How can a small protein grip a surface where nonpolar side chains lie among long, positively charged ones? The site on this PAAR domain-containing protein from Enterobacteriaceae poses that problem: its isoleucines, prolines and phenylalanine invite burial, while its arginines and lysine need water or a polar partner.

Target sequence: MAKGHYLVMGDRTTCGGRIIEGAEDHQLLGMPVAREGDKVSCGLTPFIYVIQGGILNDTLHGRKLAGTLESFSTCPCKARFISSLPLDTYE

Starting minibinder, 86 residues: GVEIEWRGFDYFFKNQPEDQREFKRVVERIIEKIDREHGISKAEVWLLKDGEENELWLVIFTDDGRYFIFKAKTLKELKERIERAI

Predicted starting complex, target first:
């Protein structure tokens, strides 16, 4: 089975952007955990986009947690995310 | 010195090179102060369009491999957020 990684504020996109939001009350390795709908920048354009797609059975305050397997940015690149969390995995 | 990556500045300051230079100078002073207190290897400064509003993000990478993110709509707000956090 392929393993996914959870994502946090500050994690990069494959196009050179970064996640800039996370849940204020839940942290992984000291950074707020990212969820579907959180803001993300793009490496190619000067606009703010959002995380789309989340882990089906893993929600926090009504929004799915973001993960490397399901999540992408709504930017024109449709970029994926690069997790900074080597041990916070899911299946 | 601290390596600084500037994102979005040409878009936001087109035809305003003096304003761009002054904005960067102010941010550089902020980064230098943080470097003296915490030790920084790199910084990223983002200017981004969020609908009709603009956002300023400062991403600071410390020498020990951690990072901090400050978000503000103005330089004034950015200074205030950093002062409260430090």
């Amino acid at each position: 089975m392929a393993k996914g990684h959870y994502l946090v504020m500050g994690d990069r996109t494959t196009c050179g952007g970064r996640i800039i939001e996370g849940a204020e009350d839940h942290q992984l390795l000291g950074m707020p955990v990212a969820r579907e709908g959180d803001k993300v920048s793009c490496g190619l354009t000067p606009f703010i986009y959002v995380i789309q797609g989340g882990i089906l059975n893993d929600t926090l305050h009504g929004r799915k947690l973001a993960g490397t397997l399901e999540s992408f940015s709504t930017c024109p690149c449709k970029a994926r995310f690069i997790s900074s969390l080597p041990l916070d995995t899911y299946e | 010195g601290v390596e600084i990556e500037w994102r979005g500045f040409d878009y936001f300051f087109k035809n305003q090179p003096e304003d761009q230079r002054e904005f960067k100078r102010v941010v550089e002073r902020i980064i230098e102060k943080i470097d003296r207190e915490h030790g920084i290897s790199k910084a990223e400064v983002w200017l981004l369009k969020d609908g009709e509003e603009n956002e300023l993000w400062l991403v600071i990478f410390t020498d020990d491999g951690r990072y901090f993110i400050f978000k503000a709509k103005t330089l004034k707000e950015l200074k205030e957020r950093i002062e409260r956090a430090i």

All structures and outcomes here come from computational assessment of the interface, with nothing measured by experiment. Each step makes one mutation in the current lead, the best binder so far.

## Step 1: L to Y at position 48

Binder L48, on strand 2, rests against target S41, P46 and I48. What happens if it becomes tyrosine?

Prediction: The mutation is strongly disfavored by the calculation. No reliable pose emerges, perhaps because the large ring does not fit where leucine sits.

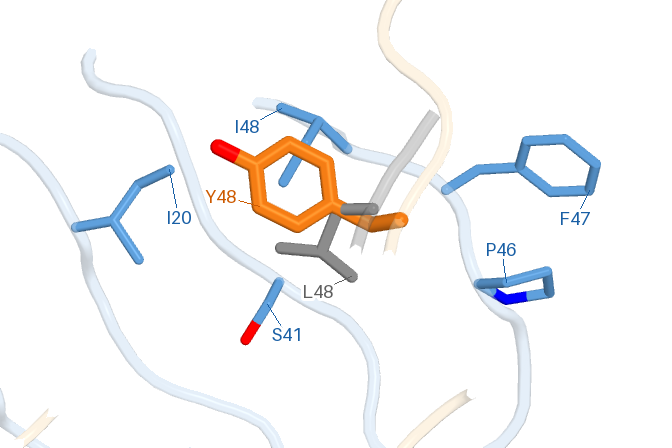
L to Y at position 48, with the old side chain gray, the new one orange, and target I20, S41, P46, F47 and I48 blue. Only one of the repeated predictions is pictured each time, with dashes for its possible hydrogen bonds; the description keeps to bonds found in a majority of the models.

## Step 2: L to F at position 48

Phenylalanine is tyrosine without the hydroxyl. How does it fare in place of L48, against target S41, P46 and I48?

Prediction: The calculation strongly disfavors it, and leucine stays. The binder's placement is again uncertain, suggesting that the hydroxyl alone is not the trouble.

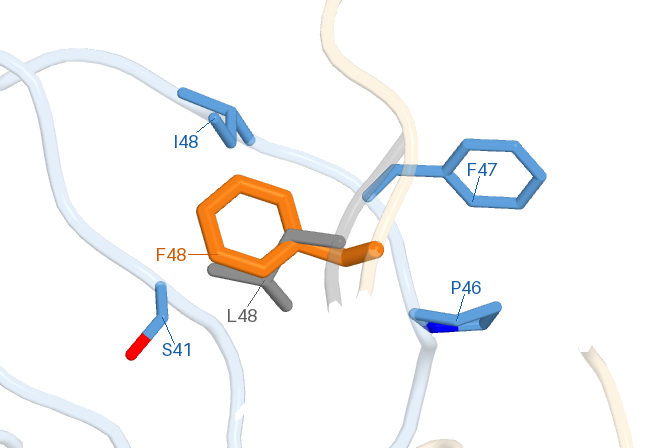
L to F at position 48, overlaid on the earlier pose beside target S41, P46, F47 and I48.

## Step 3: E to D at position 5

Binder E5, on strand 1, makes no lasting contact with the target. Does shortening it to aspartate matter?

Prediction: This change is strongly favored, and D5 joins the current lead. Aspartate has no steady target contact either. Elsewhere, binder E44 gains a salt bridge to target R12, while binder W46 and W57 reach target G17 and E21, respectively. Binder E55 leaves target K39 and I48, and W57 leaves target S41. The effect seems indirect, as local contacts do not explain it.

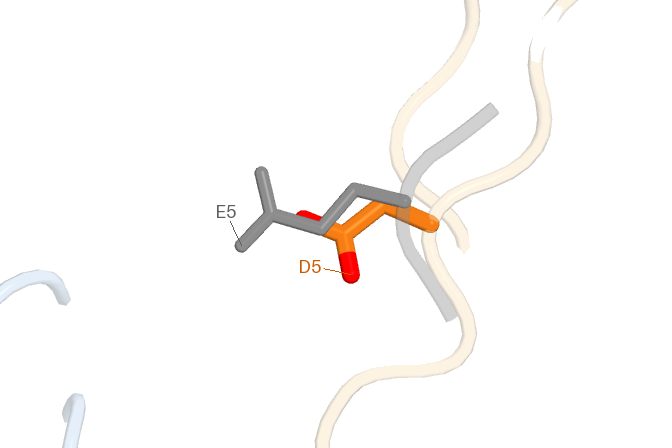
E to D at position 5, with no target residue near enough to draw.

## Step 4: D to S at position 50

On strand 2, binder D50 forms a salt bridge with target K39 and lies against target I48. What does a small, neutral serine do here?

Prediction: Serine is favored by the calculation and carried forward. It only grazes I48, but binder E53 now pairs with K39, and binder Y11 meets target L44. Having another acid take over may make the original bridge dispensable.

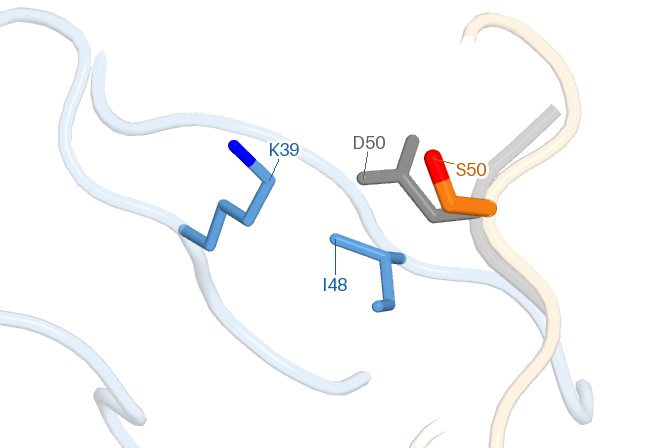
D to S at position 50, with target K39 and I48.

## Step 5: W to M at position 57

Binder W57, on strand 3, covers target I20, K39 and I48. Can flexible, nonpolar methionine take its place?

Prediction: Methionine is strongly disfavored, so the current lead keeps W57. The complex cannot be modelled with confidence, leaving no contacts to explain the result.

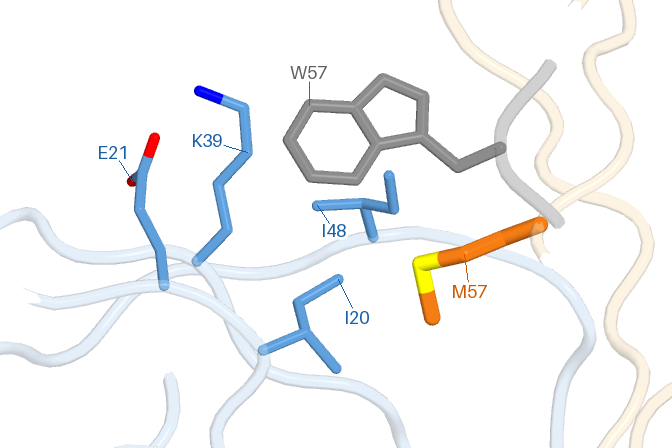
W to M at position 57, overlaid on the earlier pose beside target I20, E21, K39 and I48.

## Step 6: F to R at position 61

Binder F61, also on strand 3, touches target G10, R18 and I20. How is arginine received here?

Prediction: The calculation is essentially indifferent, and F61 stays. R61 lies against target R18 despite their like charges, while binder Y67 gains a hydrogen bond to the backbone of target I19 and loses target M31. Packing by the long side chain may help offset the repulsion.

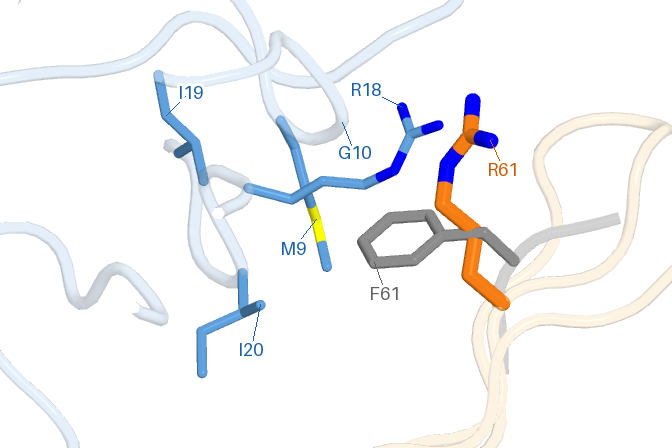
F to R at position 61, with target G10, R18, I19 and I20.

## Step 7: F to T at position 61

What if short, branched threonine replaces the F61 ring beside target G10, R18 and I20?

Prediction: This mutation is strongly disfavored and is dropped. No dependable pose is found. Since arginine is tolerated, threonine may simply lack the reach to cover this patch.

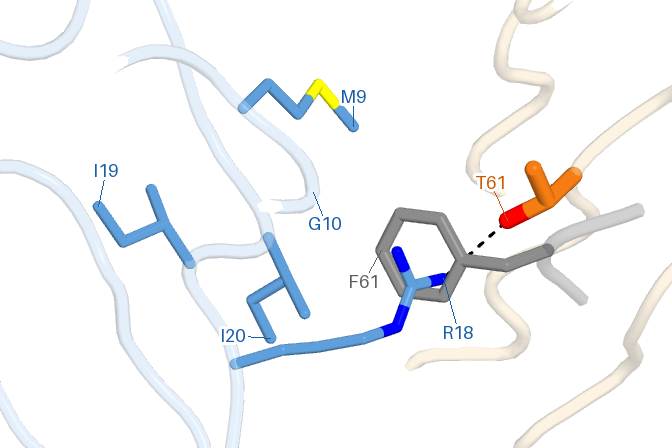
F to T at position 61, with target G10, R18, I19 and I20.

## Step 8: L to F at position 48

The current lead now carries D5 and S50, and its L48 still contacts target S41, P46 and I48. How does phenylalanine do in this setting?

Prediction: Once more the calculation strongly disfavors it. The binder finds no convincing position, so the intervening mutations apparently do not help it accommodate a ring.

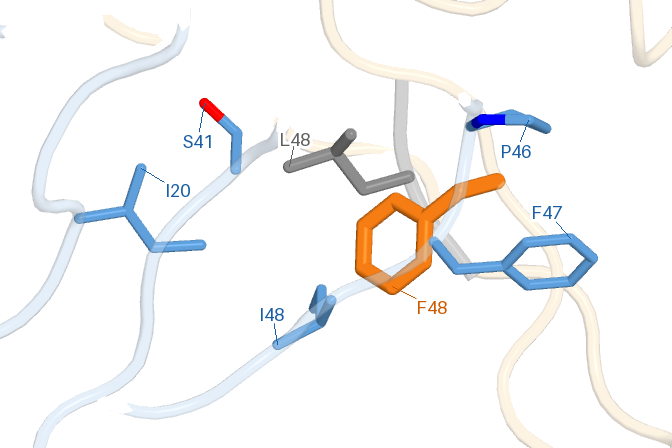
L to F at position 48, superimposed on the earlier pose with target I20, S41, P46, F47 and I48.

## Step 9: L to T at position 48

Threonine is smaller and more polar than leucine. Does it suit the place L48 occupies among target S41, P46 and I48?

Prediction: It is strongly disfavored, and L48 remains. T48 forms a hydrogen bond to the backbone of target P46, but the pose shifts and leucine's packing is gone. That bond seems a poor trade for a well-fitted nonpolar side chain.

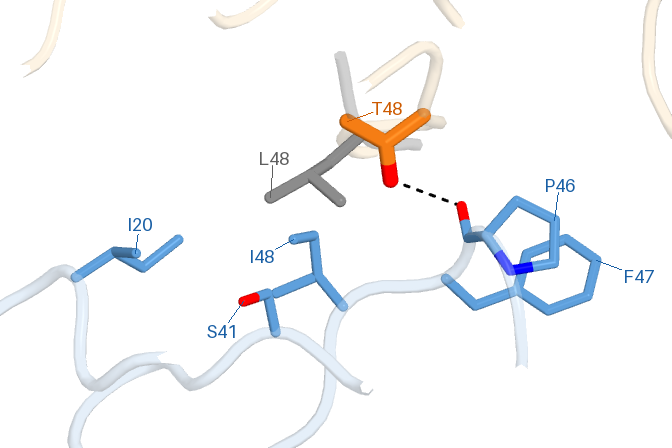
L to T at position 48, with target I20, S41, P46, F47 and I48.

## Step 10: L to P at position 47

Binder L47, on strand 2, only brushes target P46. What follows if it becomes proline?

Prediction: The calculation strongly disfavors proline, which is not kept. The pose becomes uncertain. Proline can distort a strand, and leucine itself may be needed to support the binder's fold.

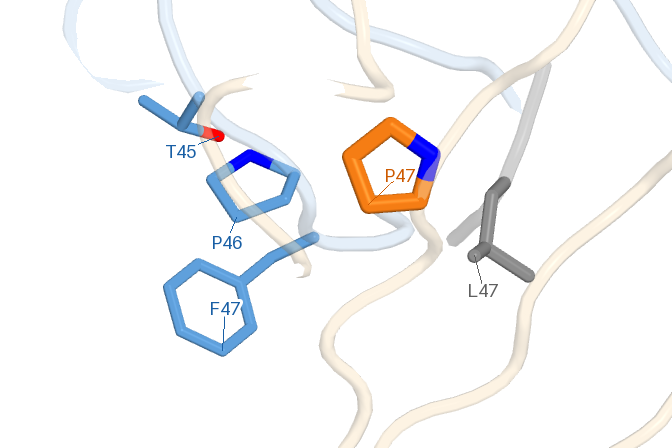
L to P at position 47, overlaid on the earlier pose beside target T45, P46 and F47.

## Step 11: F to E at position 61

Binder F61 meets target G10, I20 and the positively charged R18. How does negatively charged glutamate compare?

Prediction: Glutamate is disfavored, though less severely than threonine, and F61 stays. E61 lies along R18 and forms a salt bridge with it, but no longer touches G10 or I20. Side-chain size may count for more here than charge pairing.

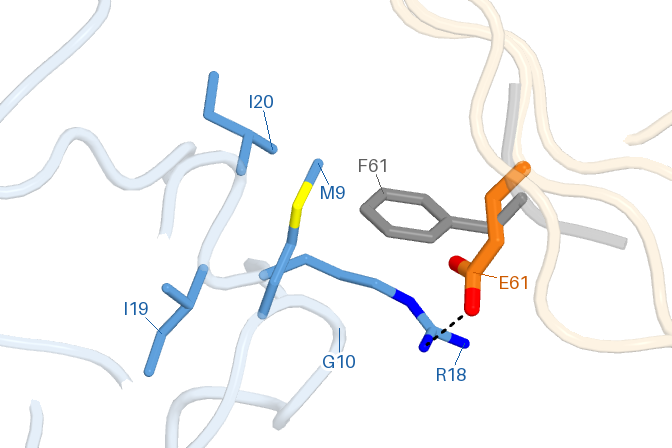
F to E at position 61, with target G10, R18, I19 and I20.

## Step 12: K to P at position 49

Binder K49, on strand 2, makes backbone-to-backbone hydrogen bonds with target P46 and I48 and leans on target F47. What is the effect of proline?

Prediction: Strongly disfavored by the calculation, this variant is set aside. It has no trustworthy pose. Proline lacks the backbone NH, so it probably breaks the pairing between the chains.

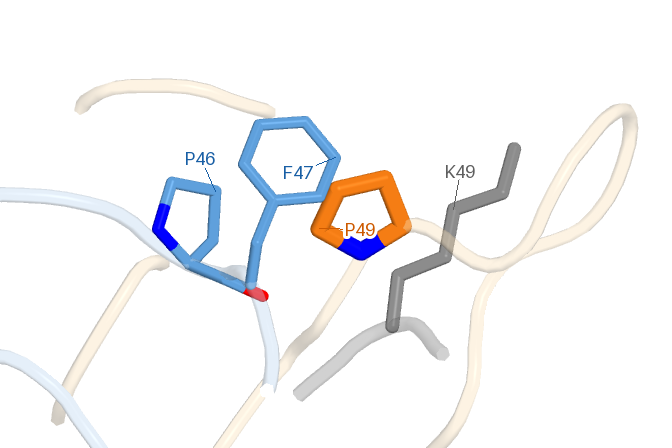
K to P at position 49, superimposed on the earlier pose with target P46 and F47.

## Step 13: F to K at position 12

From helix 1, binder F12 presses against target P46. Can lysine serve in its place?

Prediction: The mutation is strongly disfavored, and F12 is retained. The binder cannot be placed reliably. A flexible, charged side chain is plausibly a poorer partner for the proline ring than an aromatic face.

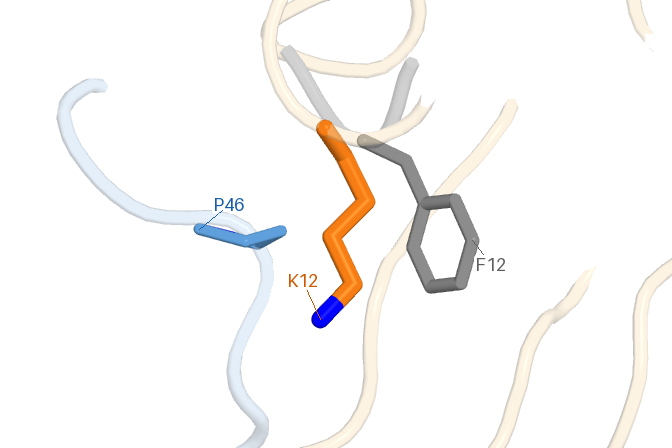
F to K at position 12, overlaid on the earlier pose beside target P46.

## Step 14: L to R at position 47

Arginine has an ordinary backbone and a long, charged side chain. How does it do in place of binder L47, with its glancing contact to target P46?

Prediction: The calculation strongly disfavors it, leaving the current lead unchanged. No clear pose results. Together with step 10, this suggests a structural role for leucine that its target contacts do not reveal.

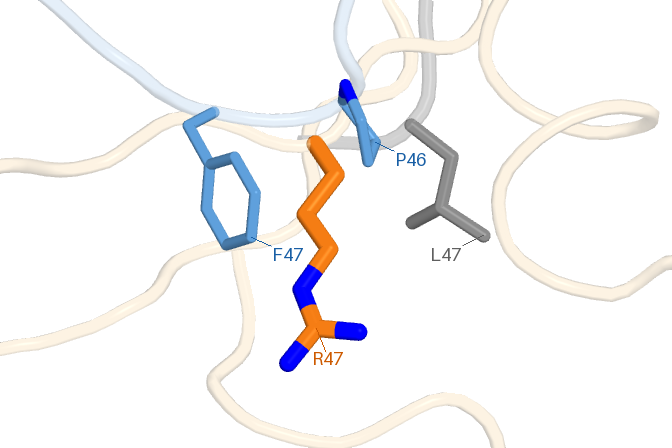
L to R at position 47, superimposed on the earlier pose with target T45, P46 and F47.

## Step 15: K to F at position 49

Binder K49 pairs its backbone with target P46 and I48 and touches target F47. What happens with phenylalanine here?

Prediction: Phenylalanine is favored and enters the current lead. F49 preserves the backbone bonds and the contact with F47. Binder Y11 trades target L44 for F47, and binder E53 now also rests on target K39. An aromatic neighbor probably suits F47 better than lysine does.

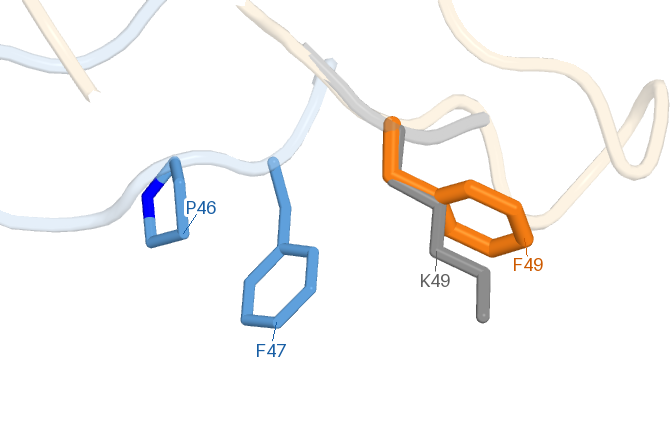
K to F at position 49, with target P46 and F47.

## Step 16: W to S at position 57

Binder W57 now spans target I20, E21, K39 and I48. What comes of shrinking it to serine?

Prediction: Serine is neither favored nor disfavored, so W57 stays. S57 just skims I48, while binder K71 comes near the like-charged target K39. The contacts do not explain why serine is tolerated when methionine, in an earlier lead, is not.

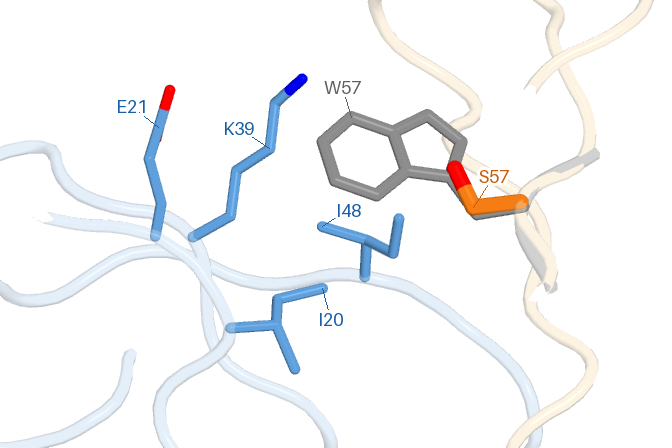
W to S at position 57, with target I20, E21, K39 and I48.

## What the predictions favor

The best design combines E to D at position 5, D to S at position 50 and K to F at position 49. The calculation strongly favors it over the start and models its interface with confidence.

Final sequence: GVEIDWRGFDYFFKNQPEDQREFKRVVERIIEKIDREHGISKAEVWLLFSGEENELWLVIFTDDGRYFIFKAKTLKELKERIERAI

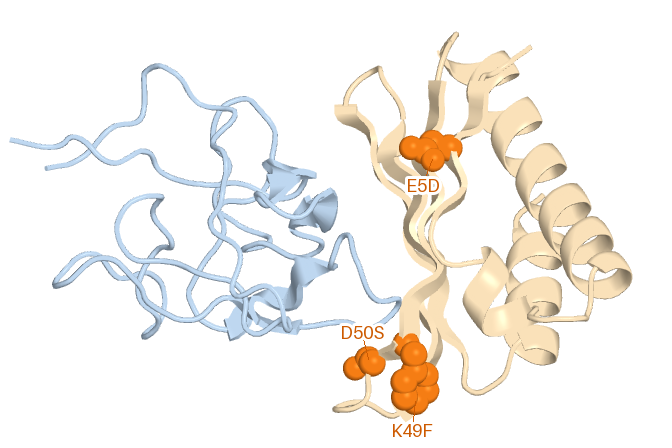
The final complex, with the target pale blue, the binder pale orange and side chains that differ from the start as orange spheres.

The predictions favor a binder whose strand 2 pairs with the backbone of target P46 and I48, surrounded by nonpolar side chains. That means leucine at binder position 48, phenylalanine at 49 against target F47, and phenylalanine at 12 against target P46. Leucine is also preferred at binder position 47, and aspartate at 5, both with little or no direct contact.

Near target R18, binder position 61 does best with a large side chain, phenylalanine or arginine. Position 57 accepts tryptophan or serine and gives no simple rule. In the final model, binder E44 pairs with target R12 and R18, and binder loop residues E52 and E53 pair with target K39, while serine suffices at binder position 50.

The calculation argues against proline at binder positions 47 and 49, tyrosine, phenylalanine or threonine at 48, lysine at 12, arginine at 47, methionine at 57, and threonine or glutamate at 61. At positions 48 and 61 especially, it favors keeping well-fitted packing over exchanging it for a hydrogen bond or salt bridge.